Substitutions in a minibinder against a HicA-like toxin

The target was a bacterial HicA-like toxin, the toxic partner of a HicAB toxin-antitoxin system.

Target sequence: MSKIEKLLLKLRRKPAPTDFTWDDLITLTRRAGFNESCTGGSHYMFQHESGYLFRASKTHPSGLLKMYQIRGAIEALKAVGFIPEGSDDEN

The site covered a face of the target's β-strands, a glycine-containing loop between them, and part of a neighboring helix. The starting binder was a 65-residue minibinder with three helices.

Starting binder sequence: LDGMSQREVARAFFAFPRRDGRRREREVERLFDEYDRREERAGSRAERRALDRELFRRFLEIVRQ

In silico complex, binder last:
Amino acid sequence: MSKIEKLLLKLRRKPAPTDFTWDDLITLTRRAGFNESCTGGSHYMFQHESGYLFRASKTHPSGLLKMYQIRGAIEALKAVGFIPEGSDDEN
Amino acid sequence: LDGMSQREVARAFFAFPRRDGRRREREVERLFDEYDRREERAGSRAERRALDRELFRRFLEIVRQ
Repeated sequence: MSKIEKLLLKLRRKPAPTDFTWDDLITLTRRAGFNESCTGGSHYMFQHESGYLFRASKTHPSGLLKMYQIRGAIEALKAVGFIPEGSDDEN
Repeated sequence: LDGMSQREVARAFFAFPRRDGRRREREVERLFDEYDRREERAGSRAERRALDRELFRRFLEIVRQ
């Protein structure tokens, strides 16, 4: 199983992971075709090559994603076609 | 983003640190911090998307001054 497949399983785990890291997010979003930029602090904007935008703020010092950020990442990956859409979008 | 494209918002965000001084940068950071707190408290995907649209509108207003 590839690193990306493992990260996708972790991201979509139920219940949601409490240990999904910022580095995990960067690895996954870059593979999915996003580029990220930061305004000089913790606020990042990820832009997909299609133009789709996803924003997230890096949590200091832990660097762990909060639940709503995990949901936002799943939404973004579905919106750009990196993972299949489904009824789970309603979370 | 009814009156603007996601491409316009992204272009402004990615260019912002290179075009502006410390005062506007701090204003933008406070704006984004506010919406991070509101989105964390939000109860639905739809609410968070609406907050993002509002945030991006306010962000563009700042950068266009």

In the starting model, binder helix 1 lay across the strands near target M45 and L53. Helix 2 ran past target H43, R55 and K66, and helix 3 reached from the strands to target Y68 and E75. Target residues are always labelled as such here, and all other residues belong to the binder.

Each step made a substitution in the current lead, meaning the best design up to that point. All structures and binding changes came from computer prediction, and none was measured at the bench.

1. P17M gave a poorer predicted binder than the starting design. In helix 1, P17 had rested against target T39. Methionine kept that contact and extended to target C38, while F56 gained a contact with target L53. The added contacts did not explain the decline. Proline restricts the backbone, so a flexible replacement may have loosened a useful local shape.

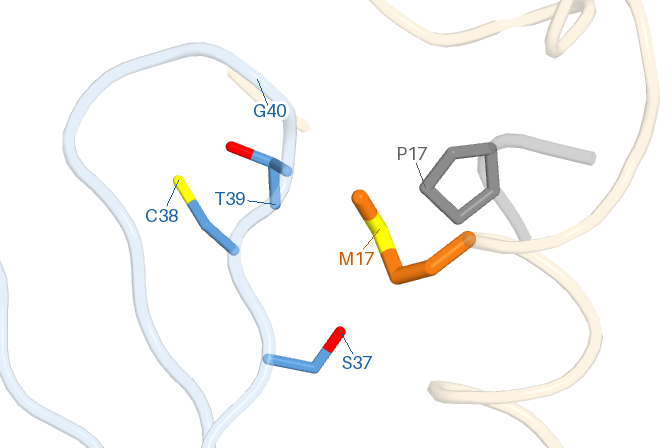
P17M near target S37, C38, T39 and G40, with the old side chain in gray, the new one in orange and target residues in blue. The close-ups each come from a single predicted structure, whose polar contacts are dashed; the text counts only contacts that most of the models share.

2. With F32T, the design was a poorer predicted binder. The phenylalanine in helix 2 had lain against target H43 and R55, whereas threonine reached only the histidine. Q6 also lost its hydrogen bond to the backbone of target L53. An aromatic ring offers a broad face to flat histidine and arginine groups, and the small, branched threonine probably could not cover the same surface.

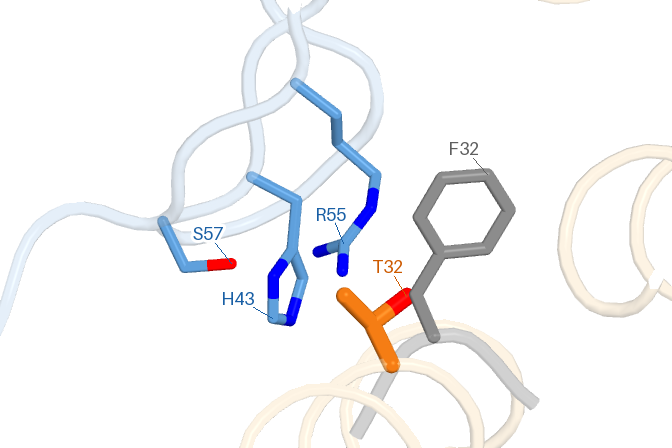
F32T shown with target H43, R55 and S57.

3. E29I produced a better predicted binder and became the current lead. From helix 2, E29 had only grazed target T39, G40, G41 and H43. Isoleucine settled against target G40. Elsewhere, R7 gained a hydrogen bond to the backbone of target S50, and target L53 exchanged a contact with A10 for one with F56. Glycine leaves the backbone accessible, and a nonpolar side chain plausibly covered it without the cost of stripping water from a charge.

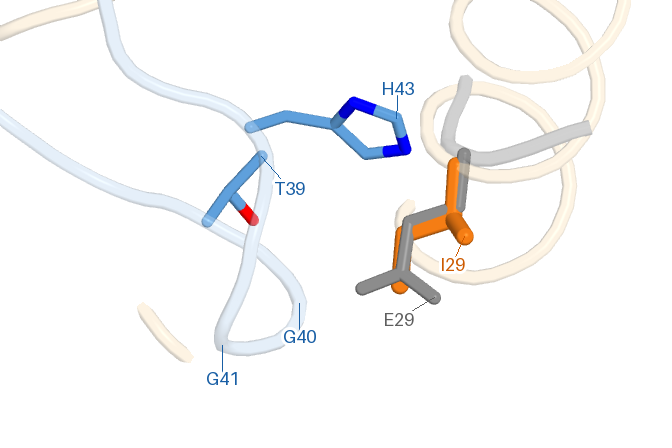
E29I beside target T39, G40, G41 and H43.

4. E25L was a poorer predicted binder than the E29I lead. E25, in helix 2, had been in marginal contact with target T39 and G40, and leucine made firmer contact with the threonine. However, the R7 hydrogen bond disappeared, and F14 lost touch with target N35 and E36. The local gain may have come at the expense of how helix 1 sat on the strands.

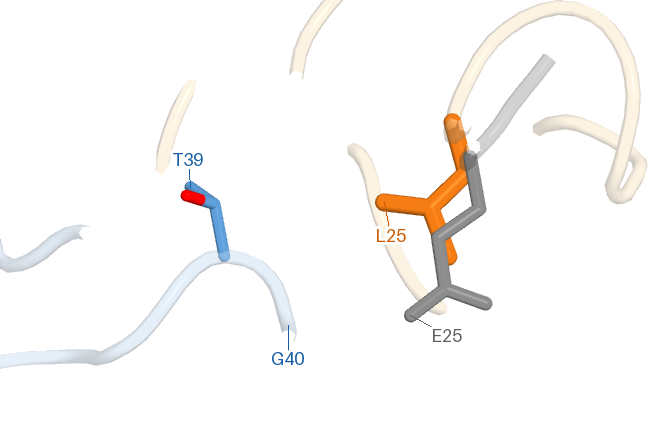
E25L next to target T39 and G40.

5. Q6N made a better predicted binder and was carried forward with E29I. In helix 1, glutamine had hydrogen-bonded to the backbone of target L53. Asparagine, one methylene shorter, bonded to the backbone of target G51 instead and still touched target L53. The gain came despite the loss of the R7 hydrogen bond and of contacts from F32 to target M45 and from F56 to target L53. The shorter amide may have fitted this stretch of backbone more comfortably.

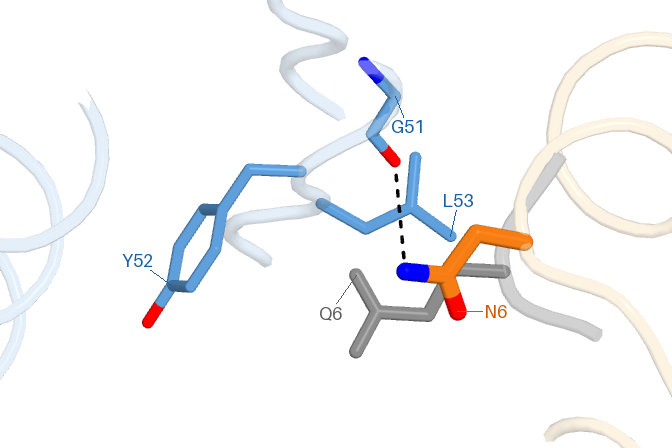
Q6N alongside target G51, Y52 and L53.

6. E39M left the design a much poorer predicted binder. E39, in helix 2, had formed a salt bridge with target R55. Methionine gave this up and leaned on target Y68, while R48 left that tyrosine and came near the like-charged target R71. A new hydrogen bond from D36 to target Y68 did not compensate. Losing the charge pair was the likeliest cause.

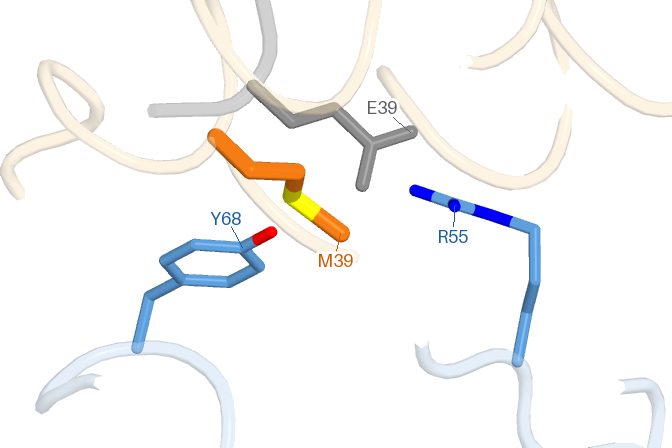
E39M with target R55 and Y68.

7. F13M yielded a much poorer predicted binder. From helix 1, the phenylalanine had covered a patch formed by target S37, C38, T39, Y44 and M45. The methionine variant could not be placed reliably on the target, so its contacts could not be read. Both residues are hydrophobic, which suggested that the patch needed the breadth and rigidity of a ring.

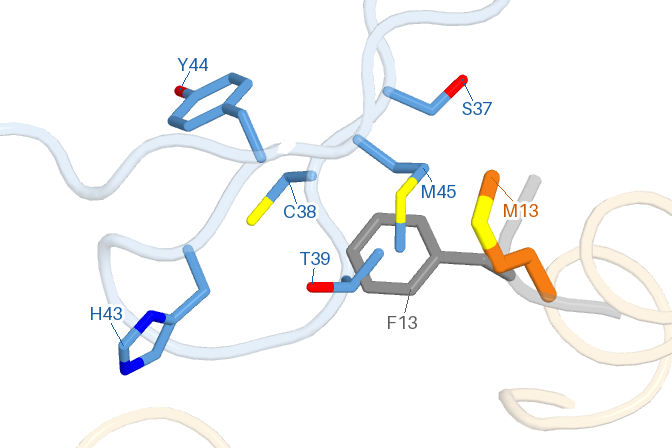
F13M among target S37, C38, T39, H43, Y44 and M45.

8. After Y35W, the design was a far poorer predicted binder. Y35, in helix 2, had only brushed target R55, and tryptophan pressed against it. Meanwhile, F13 lost contact with target C38, F14 with target N35, and E40 no longer nestled against target K66. R48 also approached the like-charged target R71. The larger ring may have crowded the area around target R55 and shifted the rest of the interface.

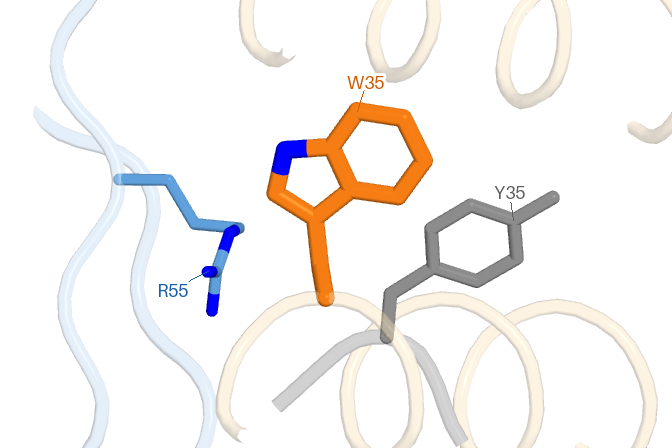
Y35W beside target R55.

9. D33G resulted in a much poorer predicted binder. The aspartate in helix 2 had hydrogen-bonded to target H43, which glycine scarcely reached. New hydrogen bonds formed from the I29 backbone to that histidine and from E25 to the backbone of target G40, but R49 lost its salt bridge with target E75. Removing the carboxylate probably mattered, and glycine may also have destabilized the helix.

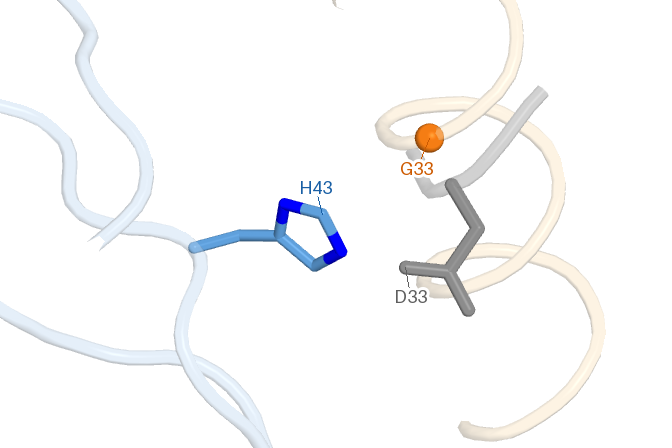
D33G next to target H43.

10. R48I gave a better predicted binder, and the current lead became Q6N+E29I+R48I. Both arginine and isoleucine at this helix 3 position lay against target Y68, and the only new contact was between R45 and target R71. The contacts thus explained little. Isoleucine may have offered the tyrosine ring a better nonpolar partner. It also removed a positive charge that had come close to target R71 in several earlier models.

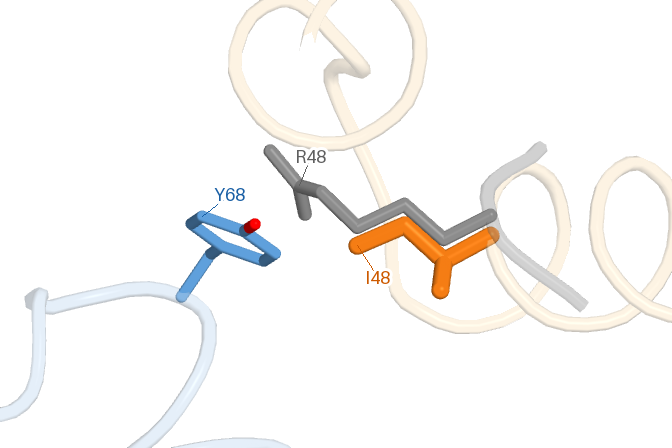
R48I shown with target Y68.

11. D33N was a much poorer predicted binder than the new lead. Asparagine kept the hydrogen bond to target H43, and the changes elsewhere were modest: E39 met target Y68, and F14 left target N35. These did not account for so large a drop. Taken with D33G, the result suggested that the negative charge itself mattered, perhaps because this part of the target carried basic side chains.

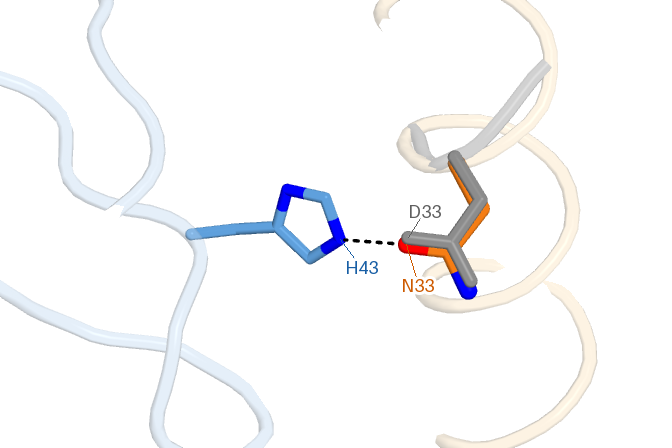
D33N beside target H43.

12. E39M, now made in the lead carrying I48, again gave a far poorer predicted binder. This time methionine touched target R55 as well as target Y68, but it could not replace the salt bridge. R45 and R49 also lay less closely against target E75. The same outcome in both backgrounds supported the view that target R55 needed a negative partner at this position.

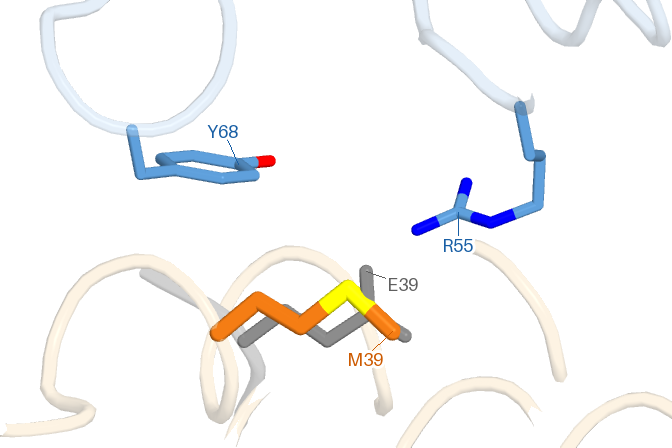
E39M near target R55 and Y68.

13. R45A made the design a poorer predicted binder. In helix 3, R45 had stretched along target R71 and E75 and formed a salt bridge with the glutamate. Alanine hardly reached target E75. The decline plausibly reflected the loss of the charge pair, although this substitution removed length and charge together.

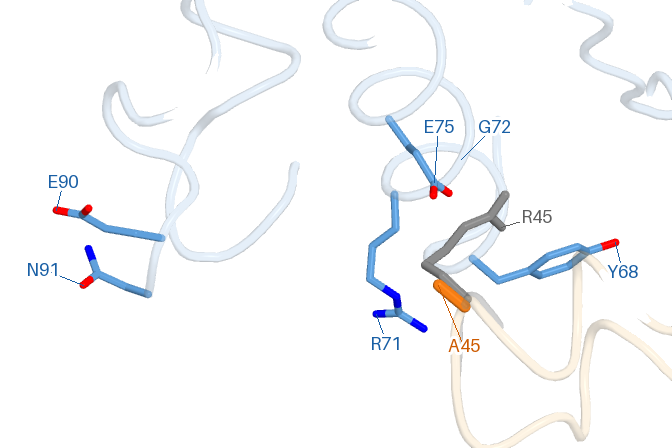
R45A with target Y68, R71, G72 and E75.

14. With R45Y, the result was a poorer predicted binder. Tyrosine hydrogen-bonded to target Y52 and rested against target G72 and E75. However, target E75 lost its salt bridges with both R45 and R49. The new neutral contacts apparently did not repay the lost electrostatic attraction.

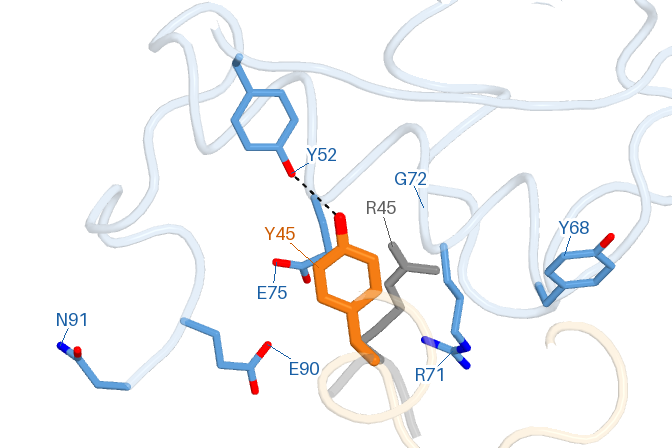
R45Y among target Y52, Y68, R71, G72 and E75.

15. A50R gave a comparable predicted binder, and the current lead was retained. Neither alanine nor arginine at this helix 3 position made a persistent contact with the target, which probably explained the tolerance. R45 lay less snugly against target E75 but kept its salt bridge.

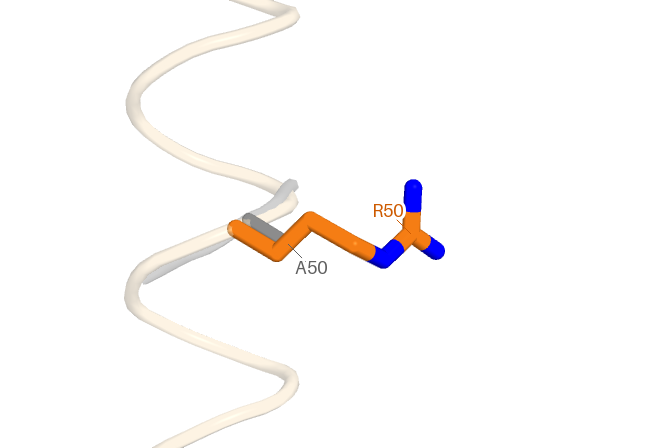
A50R, with no target residue close enough to be drawn.

16. V9S produced a much poorer predicted binder. The valine in helix 1 had sat against target L53, whereas serine made no lasting contact. Nearby, N6 lost both its hydrogen bond to target G51 and its contact with target L53, and F13 drew away from target C38. This small hydrophobic contact seemed to hold its neighbors in place, a role for which a polar serine was ill suited.

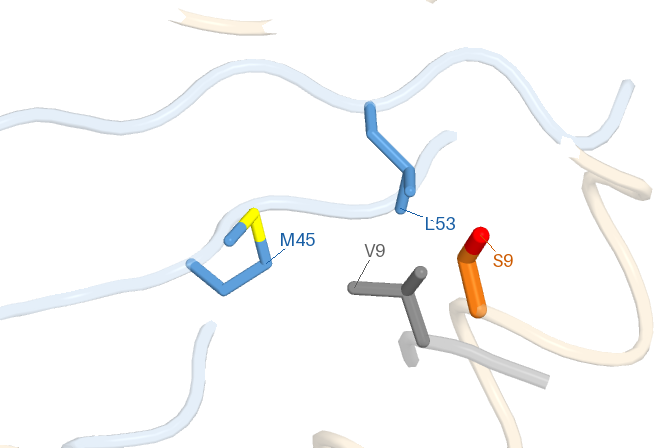
V9S next to target M45 and L53.

17. N6T was a poorer predicted binder than the current lead. Like asparagine, threonine hydrogen-bonded to the backbone of target G51 and touched target L53. Elsewhere, F32 reached target M45, and R45 loosened against target E75. The contacts offered no clear explanation. Threonine's hydroxyl and branched shape may have made the same bond with less favorable geometry.

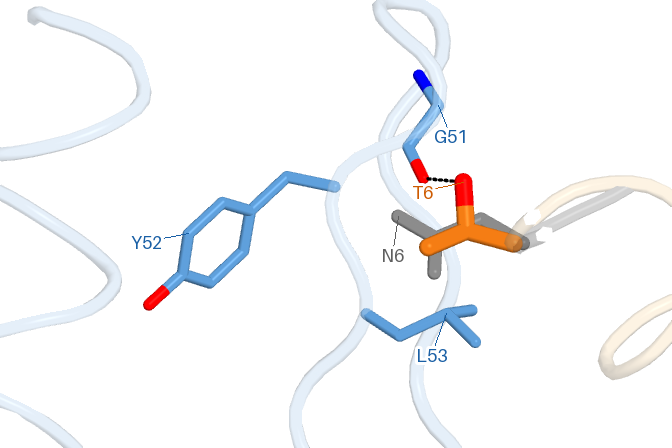
N6T alongside target G51, Y52 and L53.

18. R45V led to a poorer predicted binder. Valine preserved the contacts with target R71 and E75 but could not form the salt bridge, and R49 sat less closely against target E75. Alanine, tyrosine and valine differed widely in size and contacts, yet all fell short of arginine. The missing positive charge was the simplest shared explanation.

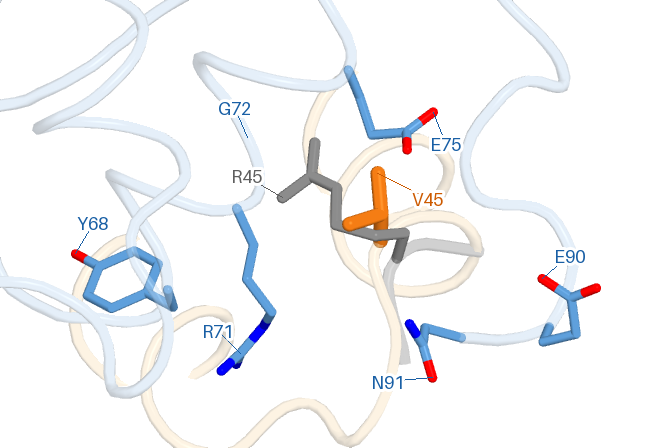
R45V near target Y68, R71, G72 and E75.

19. N6Q, a return to the starting residue, gave a poorer predicted binder. The hydrogen bond moved from the backbone of target G51 back to that of target L53. F32 gained a contact with target M45, while R45 and R49 eased away from target E75. This agreed with step 5. Because threonine had also reached target G51 and still fared worse, the advantage appeared to lie in asparagine's particular length and shape.

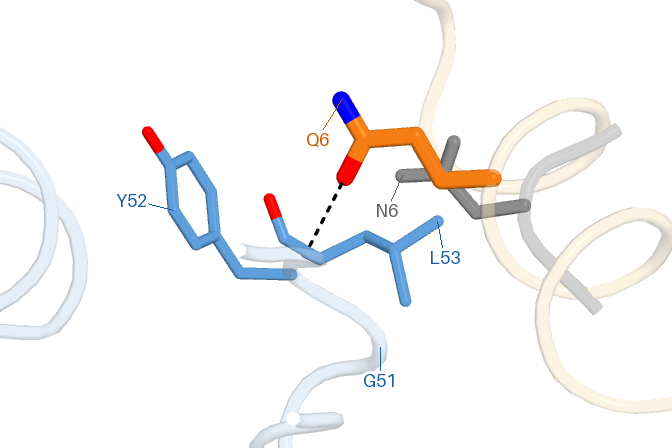
N6Q shown with target G51, Y52 and L53.

The best design overall was Q6N+E29I+R48I, the current lead from step 10 onward. It was a much better predicted binder than the starting design, and its interface was modelled with confidence.

Final binder sequence: LDGMSNREVARAFFAFPRRDGRRREREVIRLFDEYDRREERAGSRAEIRALDRELFRRFLEIVRQ

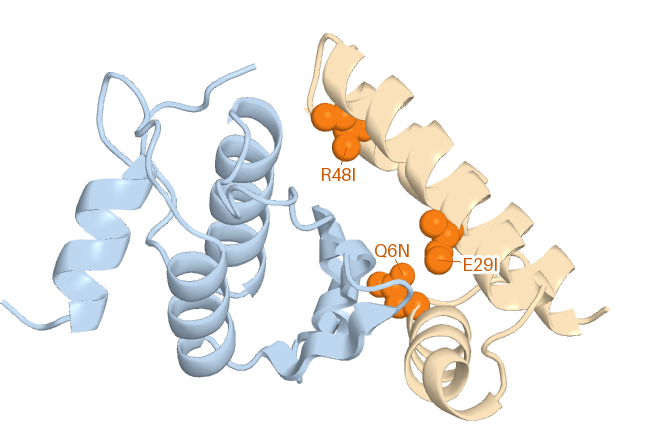
The whole final complex, with the target in pale blue, the binder in pale orange and the side chains of Q6N+E29I+R48I as orange spheres.

Along the target's strands, the predictions favored a hydrophobic face on helix 1. They preferred an aromatic ring at F13, over the patch running from target S37 to target M45, and a nonpolar V9 against target L53. F14 extended that surface, although it was never varied. At binder position 6, asparagine bonded to the backbone of target G51 did better than glutamine or threonine.

Around target H43 and R55, the predictions favored negative charge at D33 and E39, with the ring of F32 lying against both target side chains. D36 and D52 also paired with target R55, and E40 with target K66, but these were not tested by substitution. Target E75 was best matched by positive charge at R45, with R49 alongside. Isoleucine was preferred to the original charged residue at binder position 29, against target G40, and at position 48, against target Y68.

The predictions argued against neutralizing D33, E39 or R45, replacing the rings of F13 or F32, or making V9 polar. They also disfavored adding hydrophobic bulk merely to gain contact, since P17M, E25L and Y35W each touched more of the target locally and each was a poorer predicted binder.